Student: What is the target, and where does the binder sit?

Tutor: It is a phage ABA sandwich domain-containing protein from Planctomycetota, possibly just one domain of it. The site comprises helical Tyr11, a loop from Gly14 to Pro20, strand residues Trp25 and Gly29 to Ala31, and loop residues Asp27 and Asp28. The structures and binding effects here are a model's plausible guesses, not measurements.

Student: The target sequence is: MSLAFAIDQLYASGWEAIEPKDCQWFDDGRAFPSVHRVSEEFHIAGYTLVIKSVQLFDCYRAEWHDENGVATGAVVGSSECEAAVYALAQLRRNV

The starting nanobody, numbered sequentially rather than by an antibody scheme, is: EVQLVESGGGVVQPGGSLRLSCVASRISSRLSDAAWYRQTPGNQRDWLATINYSGDYHYADSVKGRFTVSRDNAKNTVYLQMNSLRPEDTALYYCRDFRHSYWGQGTLVTVSS

In silico complex, binder last:
């Protein structure tokens, strides 16, 4: 899994930068949200996003919980940014 | 499905100007965040400029001050205004809608005396 793939999935879900606040730039000219902005978008949608390193496997797990604390989904990425972007793409797929 | 059609290319002398257009050919879908690229034979496509749906933009250093990206969402069209053209700007020019993975045929810009 790569950051480029996660960005592909995010845009395919219909995400748009709109206001490029707290966005980073990929080398092909696409904006993608920072971890902070992804967390804010989860919060607006009624979820809490938690990202933790999984040091044994050198990866990151992004997991989100609804307002009742129930784990609703999770993804894994090779970096914190990749995991966050992919998580947002998954959240938008379920809306 | 969105299909993109680039137009406005042609032959121009150094120092000249051209305006390129990129239009979505399926009117049931709108252009999303979009960008312009160019390609010369034997090379990868180079990113030039990005414009999001709300009109915010970002340019590659190589074209800052000479190229202006814009959009008219009522016409479902993105533009690239190219000023102060140089021979090294000669290329096929492509637009991209970030929701999709396909490239159109592009529009050829030739800058020569």
């Amino acid at each position: 899994m790569s950051l480029a793939f996660a960005i592909d999935q995010l845009y395919a879900s219909g995400w748009e930068a709109i206001e490029p606040k707290d966005c980073q730039w990929f080398d092909d000219g696409r904006a993608f949200p920072s971890v902070h902005r992804v967390s804010e978008e989860f919060h607006i949608a009624g979820y809490t996003l938690v990202i933790k390193s999984v040091q044994l496997f050198d990866c990151y797990r992004a997991e989100w919980h609804d307002e009742n604390g129930v784990a609703t989904g999770a993804v894994v990425g090779s970096s914190e940014c990749e995991a966050a972007v992919y998580a947002l793409a998954q959240l938008r797929r379920n809306v | 499905e969105v299909q993109l059609v680039e137009s406005g290319g042609g032959v121009v002398q150094p120092g000249g100007s051209l305006r390129l257009s990129c239009v979505a050919s399926r009117i049931s879908s709108r252009l999303s965040d979009a960008a312009w690229y160019r390609q010369t034979p034997g090379n990868q496509r180079d990113w030039l400029a990005t414009i999001n749906y709300s009109g915010d933009y970002h340019y590659a250093d190589s074209v800052k001050g000479r190229f202006t990206v814009s959009r008219d969402n009522a016409k479902n069209t993105v533009y690239l205004q190219m000023n102060s053209l140089r021979p090294e700007d000669t290329a096929l020019y492509y637009c991209r809608d970030f929701r999709h993975s396909y490239w159109g045929q592009g529009t050829l810009v030739t800058v020569s005396s």

What do the binder mutations T50E and Y53N do?

Tutor: Together they greatly reduce predicted binding, and no reliable pose emerges. In CDR2, binder Thr50 lies against target Trp25 and hydrogen-bonds to the Gly29 backbone, while binder Tyr53 only grazes target Glu16. A longer, charged glutamate may fit poorly beside Trp25, though either mutation could be responsible.

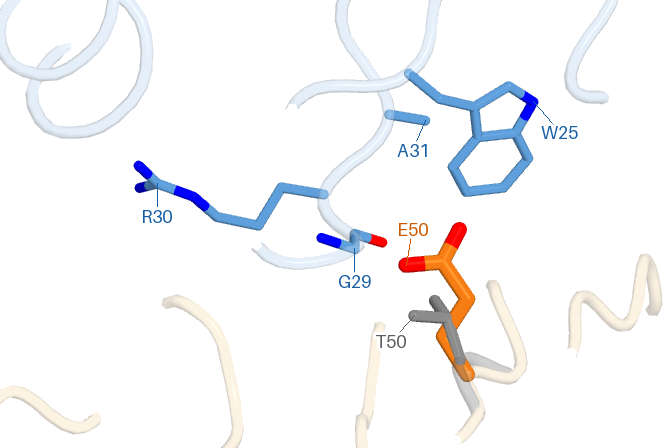
T50E overlaid on the earlier pose near target Trp25 and Gly29, with the old side chain gray, the new one orange and target residues blue. Dashes in these pictures mark polar contacts in a single prediction; the text follows the consensus of the predictions, so the two can differ.

Student: What about Y53I with F98K?

Tutor: Predicted binding falls sharply, with no dependable placement. Binder Phe98, in CDR3, rests against target Tyr11 and Arg30. Lysine removes the ring and could bring positive charge near that arginine, but its effect cannot be separated from Y53I.

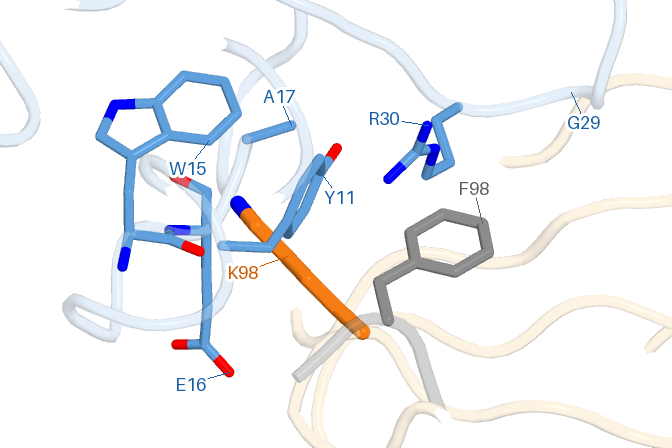
F98K overlaid on the earlier pose near target Tyr11 and Arg30.

Student: And D33Q?

Tutor: It strongly reduces predicted binding and leaves the pose uncertain. Binder Asp33, in CDR1, touches target Tyr11 and Glu16 and hydrogen-bonds to the Ala17 backbone. Glutamine removes a like-charge pairing with Glu16, but may be too long to preserve that bond.

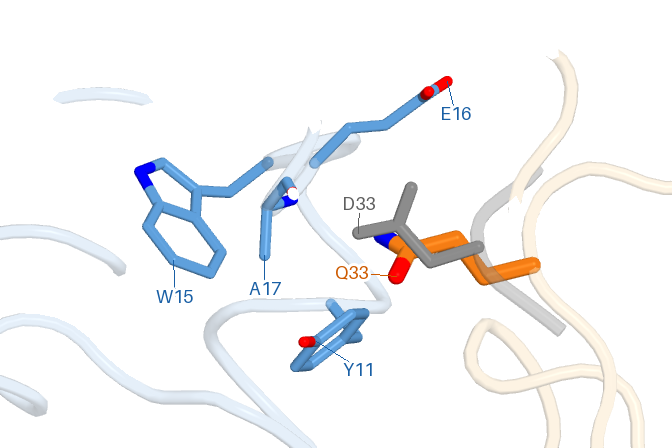
D33Q with target Tyr11, Glu16 and Ala17.

Student: How does Y53L with R99Y fare?

Tutor: This candidate's predicted binding is heavily reduced, and it has no trustworthy pose. Binder Arg99, in CDR3, hydrogen-bonds to the target's Gly14 backbone and forms a salt bridge with Glu16. Tyrosine cannot supply that positive charge, which may matter, although Y53L could contribute.

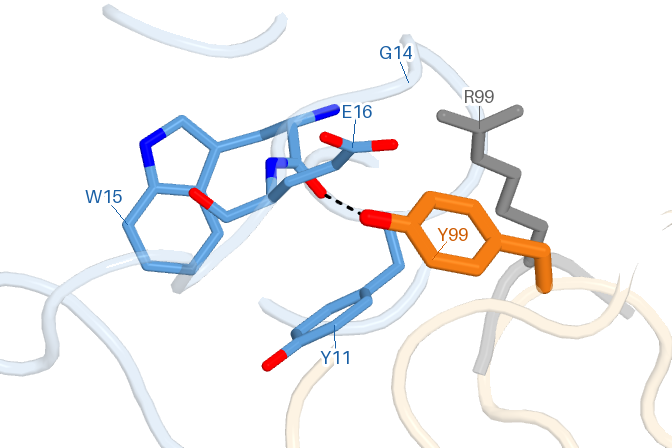
R99Y with target Tyr11, Gly14 and Glu16.

Student: What happens with R30E and N52F?

Tutor: Predicted binding is essentially unchanged, so the starting design remains the current lead. Binder Asn52 only brushes target Ala17 and Pro20, whereas phenylalanine covers Ala17 through Pro20, Trp25 and Ala31. Binder Asp33 and Tyr53 also gain hydrogen bonds to the target's Ile18 backbone. However, replacing the binder's Arg30 removes a salt bridge to target Glu16, so gains and losses may cancel.

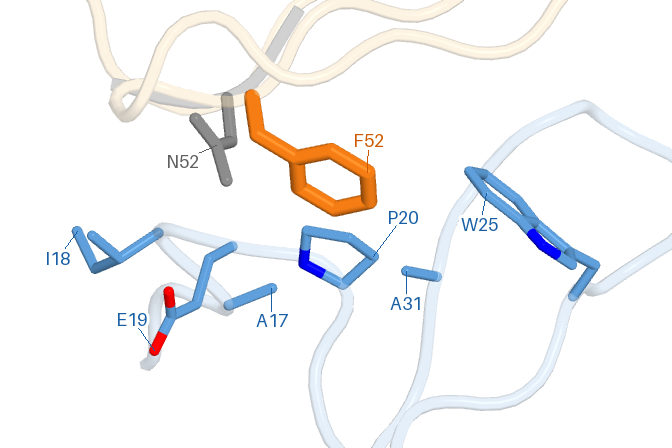
N52F with target Ala17 through Pro20, Trp25 and Ala31.

Student: What does D33S do?

Tutor: It reduces predicted binding. Serine hydrogen-bonds to target Glu16 but gives up aspartate's bond to the Ala17 backbone. Binder Arg30 and Ser32 also lose their bonds to Glu16, which suggests that Asp33 helps position its loop.

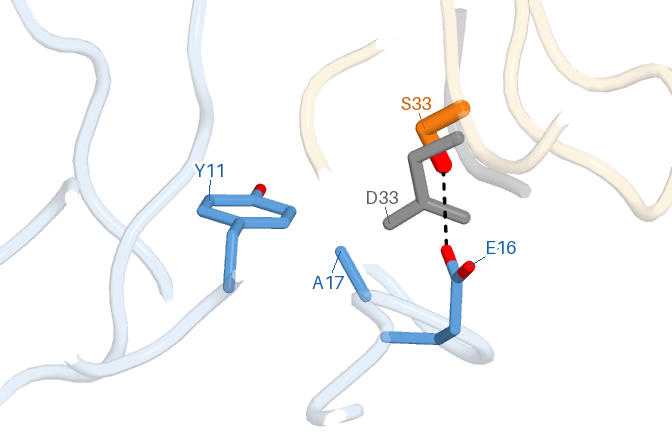
D33S with target Tyr11, Glu16 and Ala17.

Student: And D33T with A34V?

Tutor: The pair brings a large reduction in predicted binding. Threonine keeps only the contact with target Tyr11, and binder position 34 makes no lasting contact before or after. Some bonds appear elsewhere, but binder Ser32 and Ser54 lose theirs to target Glu16 and Ile18. Every replacement of Asp33 so far lacks a clear bond to Ala17, a possible common cause.

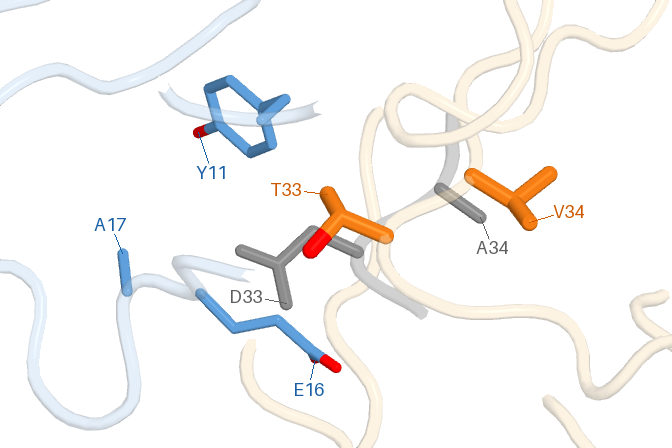
D33T and A34V with target Tyr11, Glu16 and Ala17.

Student: How about F98I?

Tutor: Predicted binding is greatly reduced, and the pose becomes unreliable. Isoleucine is still hydrophobic, so target Tyr11 and Arg30 probably favor the flat face of phenylalanine over a branched chain.

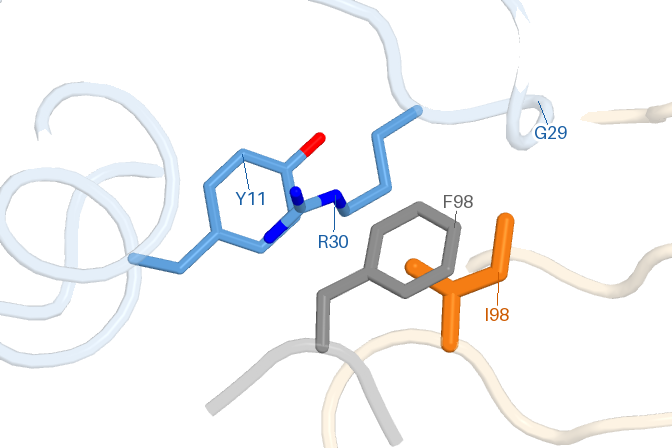
F98I with target Tyr11, Gly29 and Arg30.

Student: What comes of D56K with R99V?

Tutor: Predicted binding is reduced. In CDR2, lysine touches target Pro20 just as aspartate does. Valine still touches target Gly14 but loses arginine's hydrogen bond there and its salt bridge to Glu16. That seems the likelier cause, though it is not isolated.

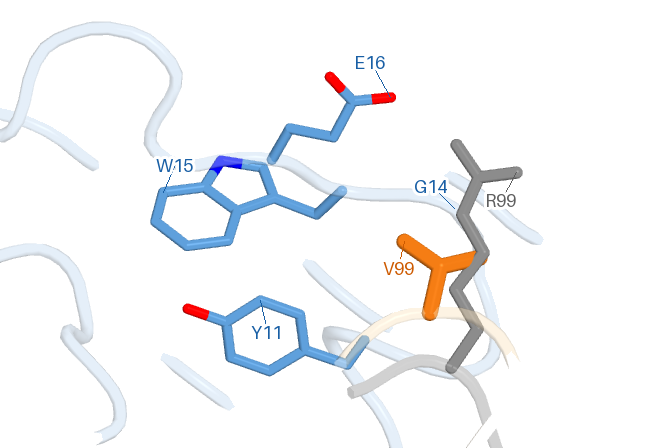
R99V with target Tyr11, Gly14 and Glu16.

Student: And S54M?

Tutor: Predicted binding improves, and this candidate becomes the current lead. Binder Ser54, in CDR2, touches target Ile18 and hydrogen-bonds to its backbone. Methionine keeps the contact, though that bond is not evident here, and binder Arg96 gains a salt bridge to target Asp8. A flexible nonpolar chain may suit isoleucine better, but the contacts do not fully explain the gain.

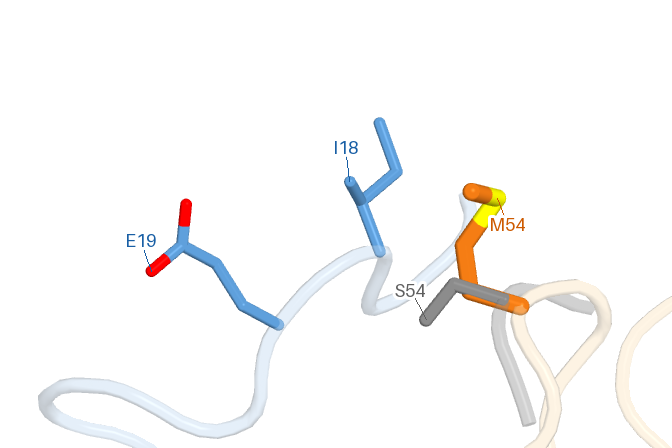
S54M with target Ile18 and Glu19.

Student: What do N52L and R96S do on that background?

Tutor: They improve predicted binding, and both join S54M in the current lead. Where asparagine makes only glancing contact, leucine nestles against target Ala17 through Pro20 and Trp25. Binder Asp33 leaves target Glu16 and gains a hydrogen bond to the Ile18 backbone.

In CDR3, serine gives up Arg96's salt bridges to target Asp8 and Asp28, but also ends its like-charge contact with target Arg30. Better packing and less repulsion may both help, and neither mutation can take the credit alone.

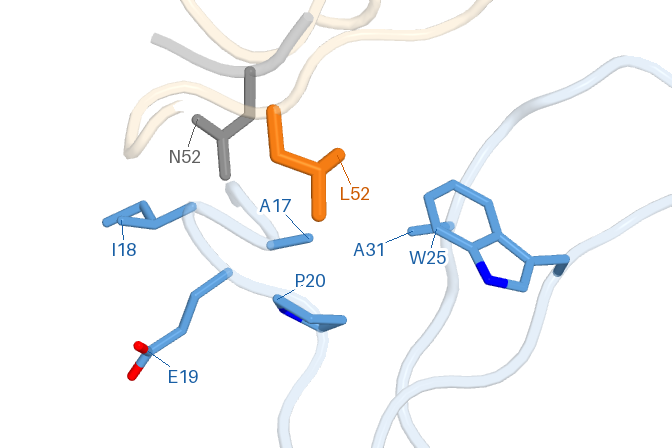
N52L with target Ala17 through Pro20, Trp25 and Ala31.

Student: What about L52G?

Tutor: Predicted binding drops steeply, with no reliable pose. Glycine has no side chain to fill leucine's place between the target loop and Trp25, and it may also loosen CDR2.

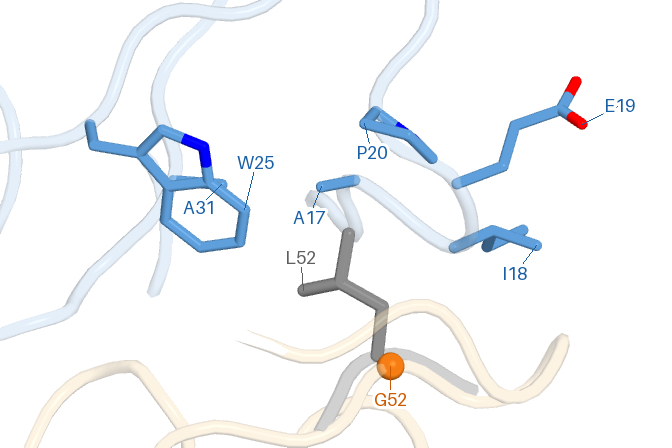
L52G overlaid on the earlier pose near target Ala17 through Pro20 and Trp25.

Student: And S32Y with F98G?

Tutor: Together they severely reduce predicted binding and leave the placement uncertain. Tyrosine may be too bulky where binder Ser32 hydrogen-bonds to target Glu16, while glycine removes the ring lying against target Tyr11 and Arg30. Either could be enough.

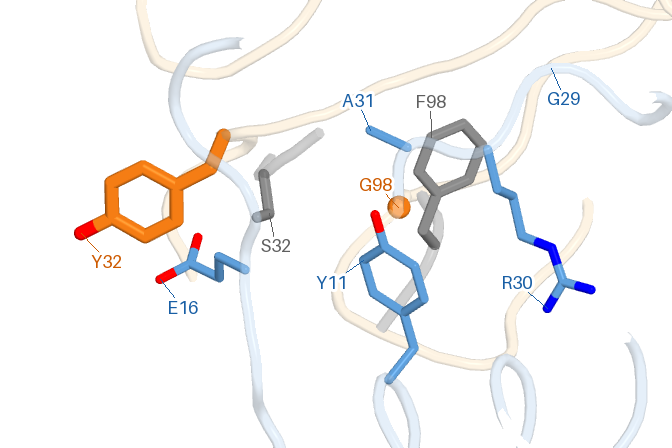
S32Y and F98G overlaid on the earlier pose near target Tyr11, Glu16 and Arg30.

Student: How does S32T fare?

Tutor: Predicted binding is greatly reduced. Threonine still touches target Glu16, but the hydrogen bond disappears. Its extra methyl group may turn the hydroxyl away, suggesting that there is little spare room.

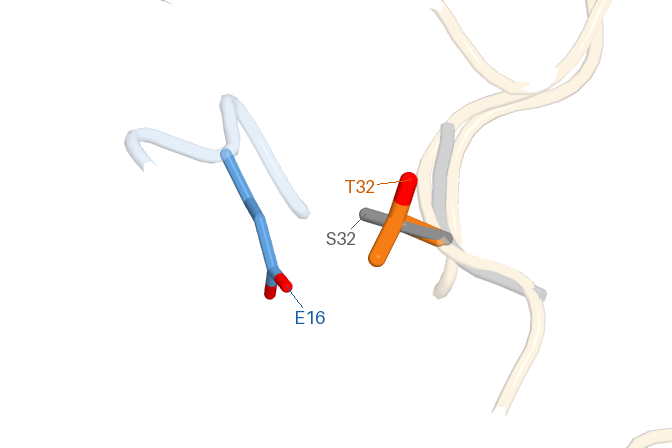
S32T with target Glu16.

Student: What about L52I with Y53F?

Tutor: There is a large reduction in predicted binding. Isoleucine keeps most of leucine's contacts but misses target Pro20. Phenylalanine still touches target Ile18, yet the backbone-to-backbone hydrogen bond made by binder Tyr53 is gone. That bond does not use tyrosine's hydroxyl, so the loop probably shifts, through either mutation or both.

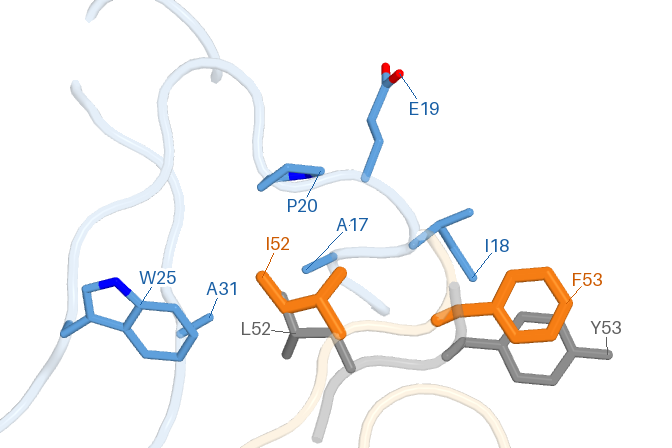
L52I and Y53F with target Ala17 through Pro20 and Trp25.

Student: And R99G?

Tutor: It cuts predicted binding sharply, and no dependable pose remains. In the current lead, binder Arg99 lies along target Tyr11, Gly14 and Glu16 and forms a salt bridge with the glutamate. Like tyrosine and valine, glycine lacks the charge, which suggests that this bridge matters.

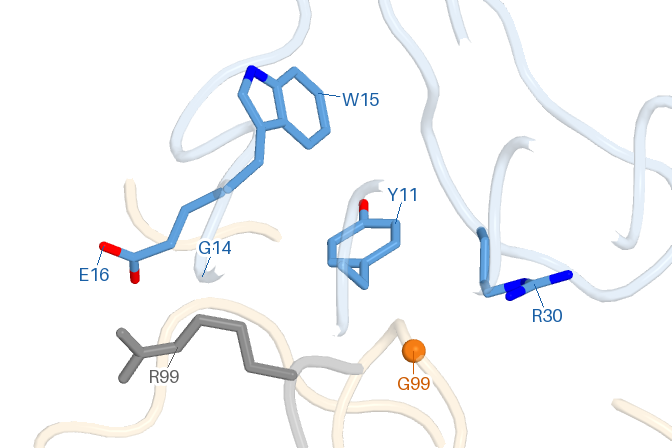
R99G overlaid on the earlier pose near target Tyr11, Gly14 and Glu16.

Student: What does F98W do?

Tutor: Predicted binding is strongly reduced, and the pose is again unresolved. Tryptophan is aromatic but may be too large for phenylalanine's place against target Tyr11 and Arg30. Taken with F98I, this suggests that both size and shape count.

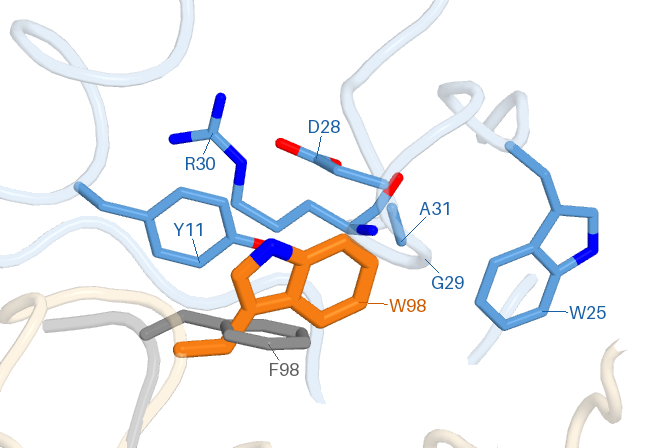
F98W overlaid on the earlier pose near target Tyr11, Trp25 and Arg30.

Student: How about M54F with D56S?

Tutor: This pair greatly reduces predicted binding, without a reliable pose. In the current lead, binder Met54 touches target Ile18 and Glu19, and its backbone hydrogen-bonds to that of Ile18. Binder Asp56 rests on target Pro20. A rigid ring might disturb the backbone pairing, or serine might cover the proline poorly.

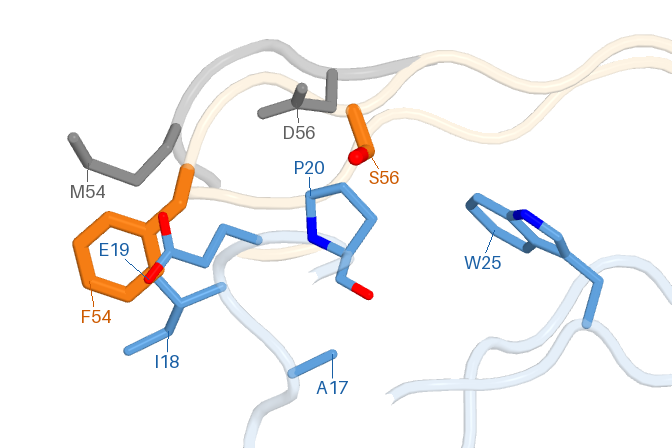
M54F and D56S overlaid on the earlier pose near target Ile18, Glu19 and Pro20.

Student: Which design comes out best overall?

Tutor: The one carrying N52L, S54M and R96S, which has improved predicted binding over the start and a confidently modelled interface.

Its sequence is: EVQLVESGGGVVQPGGSLRLSCVASRISSRLSDAAWYRQTPGNQRDWLATILYMGDYHYADSVKGRFTVSRDNAKNTVYLQMNSLRPEDTALYYCSDFRHSYWGQGTLVTVSS

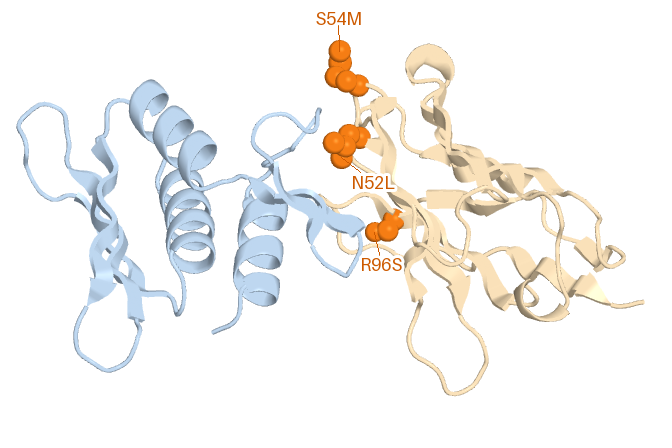
The final complex, with the target pale blue, the binder pale orange and the side chains that differ from the start as orange spheres.

Student: So what does this target want from a binder?

Tutor: The predictions favor nonpolar packing along the target's Ala17 to Pro20 loop, with leucine at binder position 52, also reaching target Trp25, and methionine at 54. Hydrogen bonds to that loop's backbone come from binder Asp33 and the backbones of Tyr53 and Met54.

For target Glu16, they favor a small hydrogen-bonding serine at binder position 32 and a positive arginine at 99, joined by the binder's Arg30. Target Tyr11 and Arg30 are best matched by phenylalanine at 98, while arginine at 96 appears dispensable, at least alongside Leu52. Binder Tyr37, Trp47, Thr50, Asp56 and His58 complete the interface from target Pro20 to Gly29, though none is tested alone.

The predictions argue against glycine at 52 or 99 and against replacing Asp33. They also discourage assuming that a similar side chain will do, since threonine at 32 and tryptophan at 98 each greatly reduce predicted binding.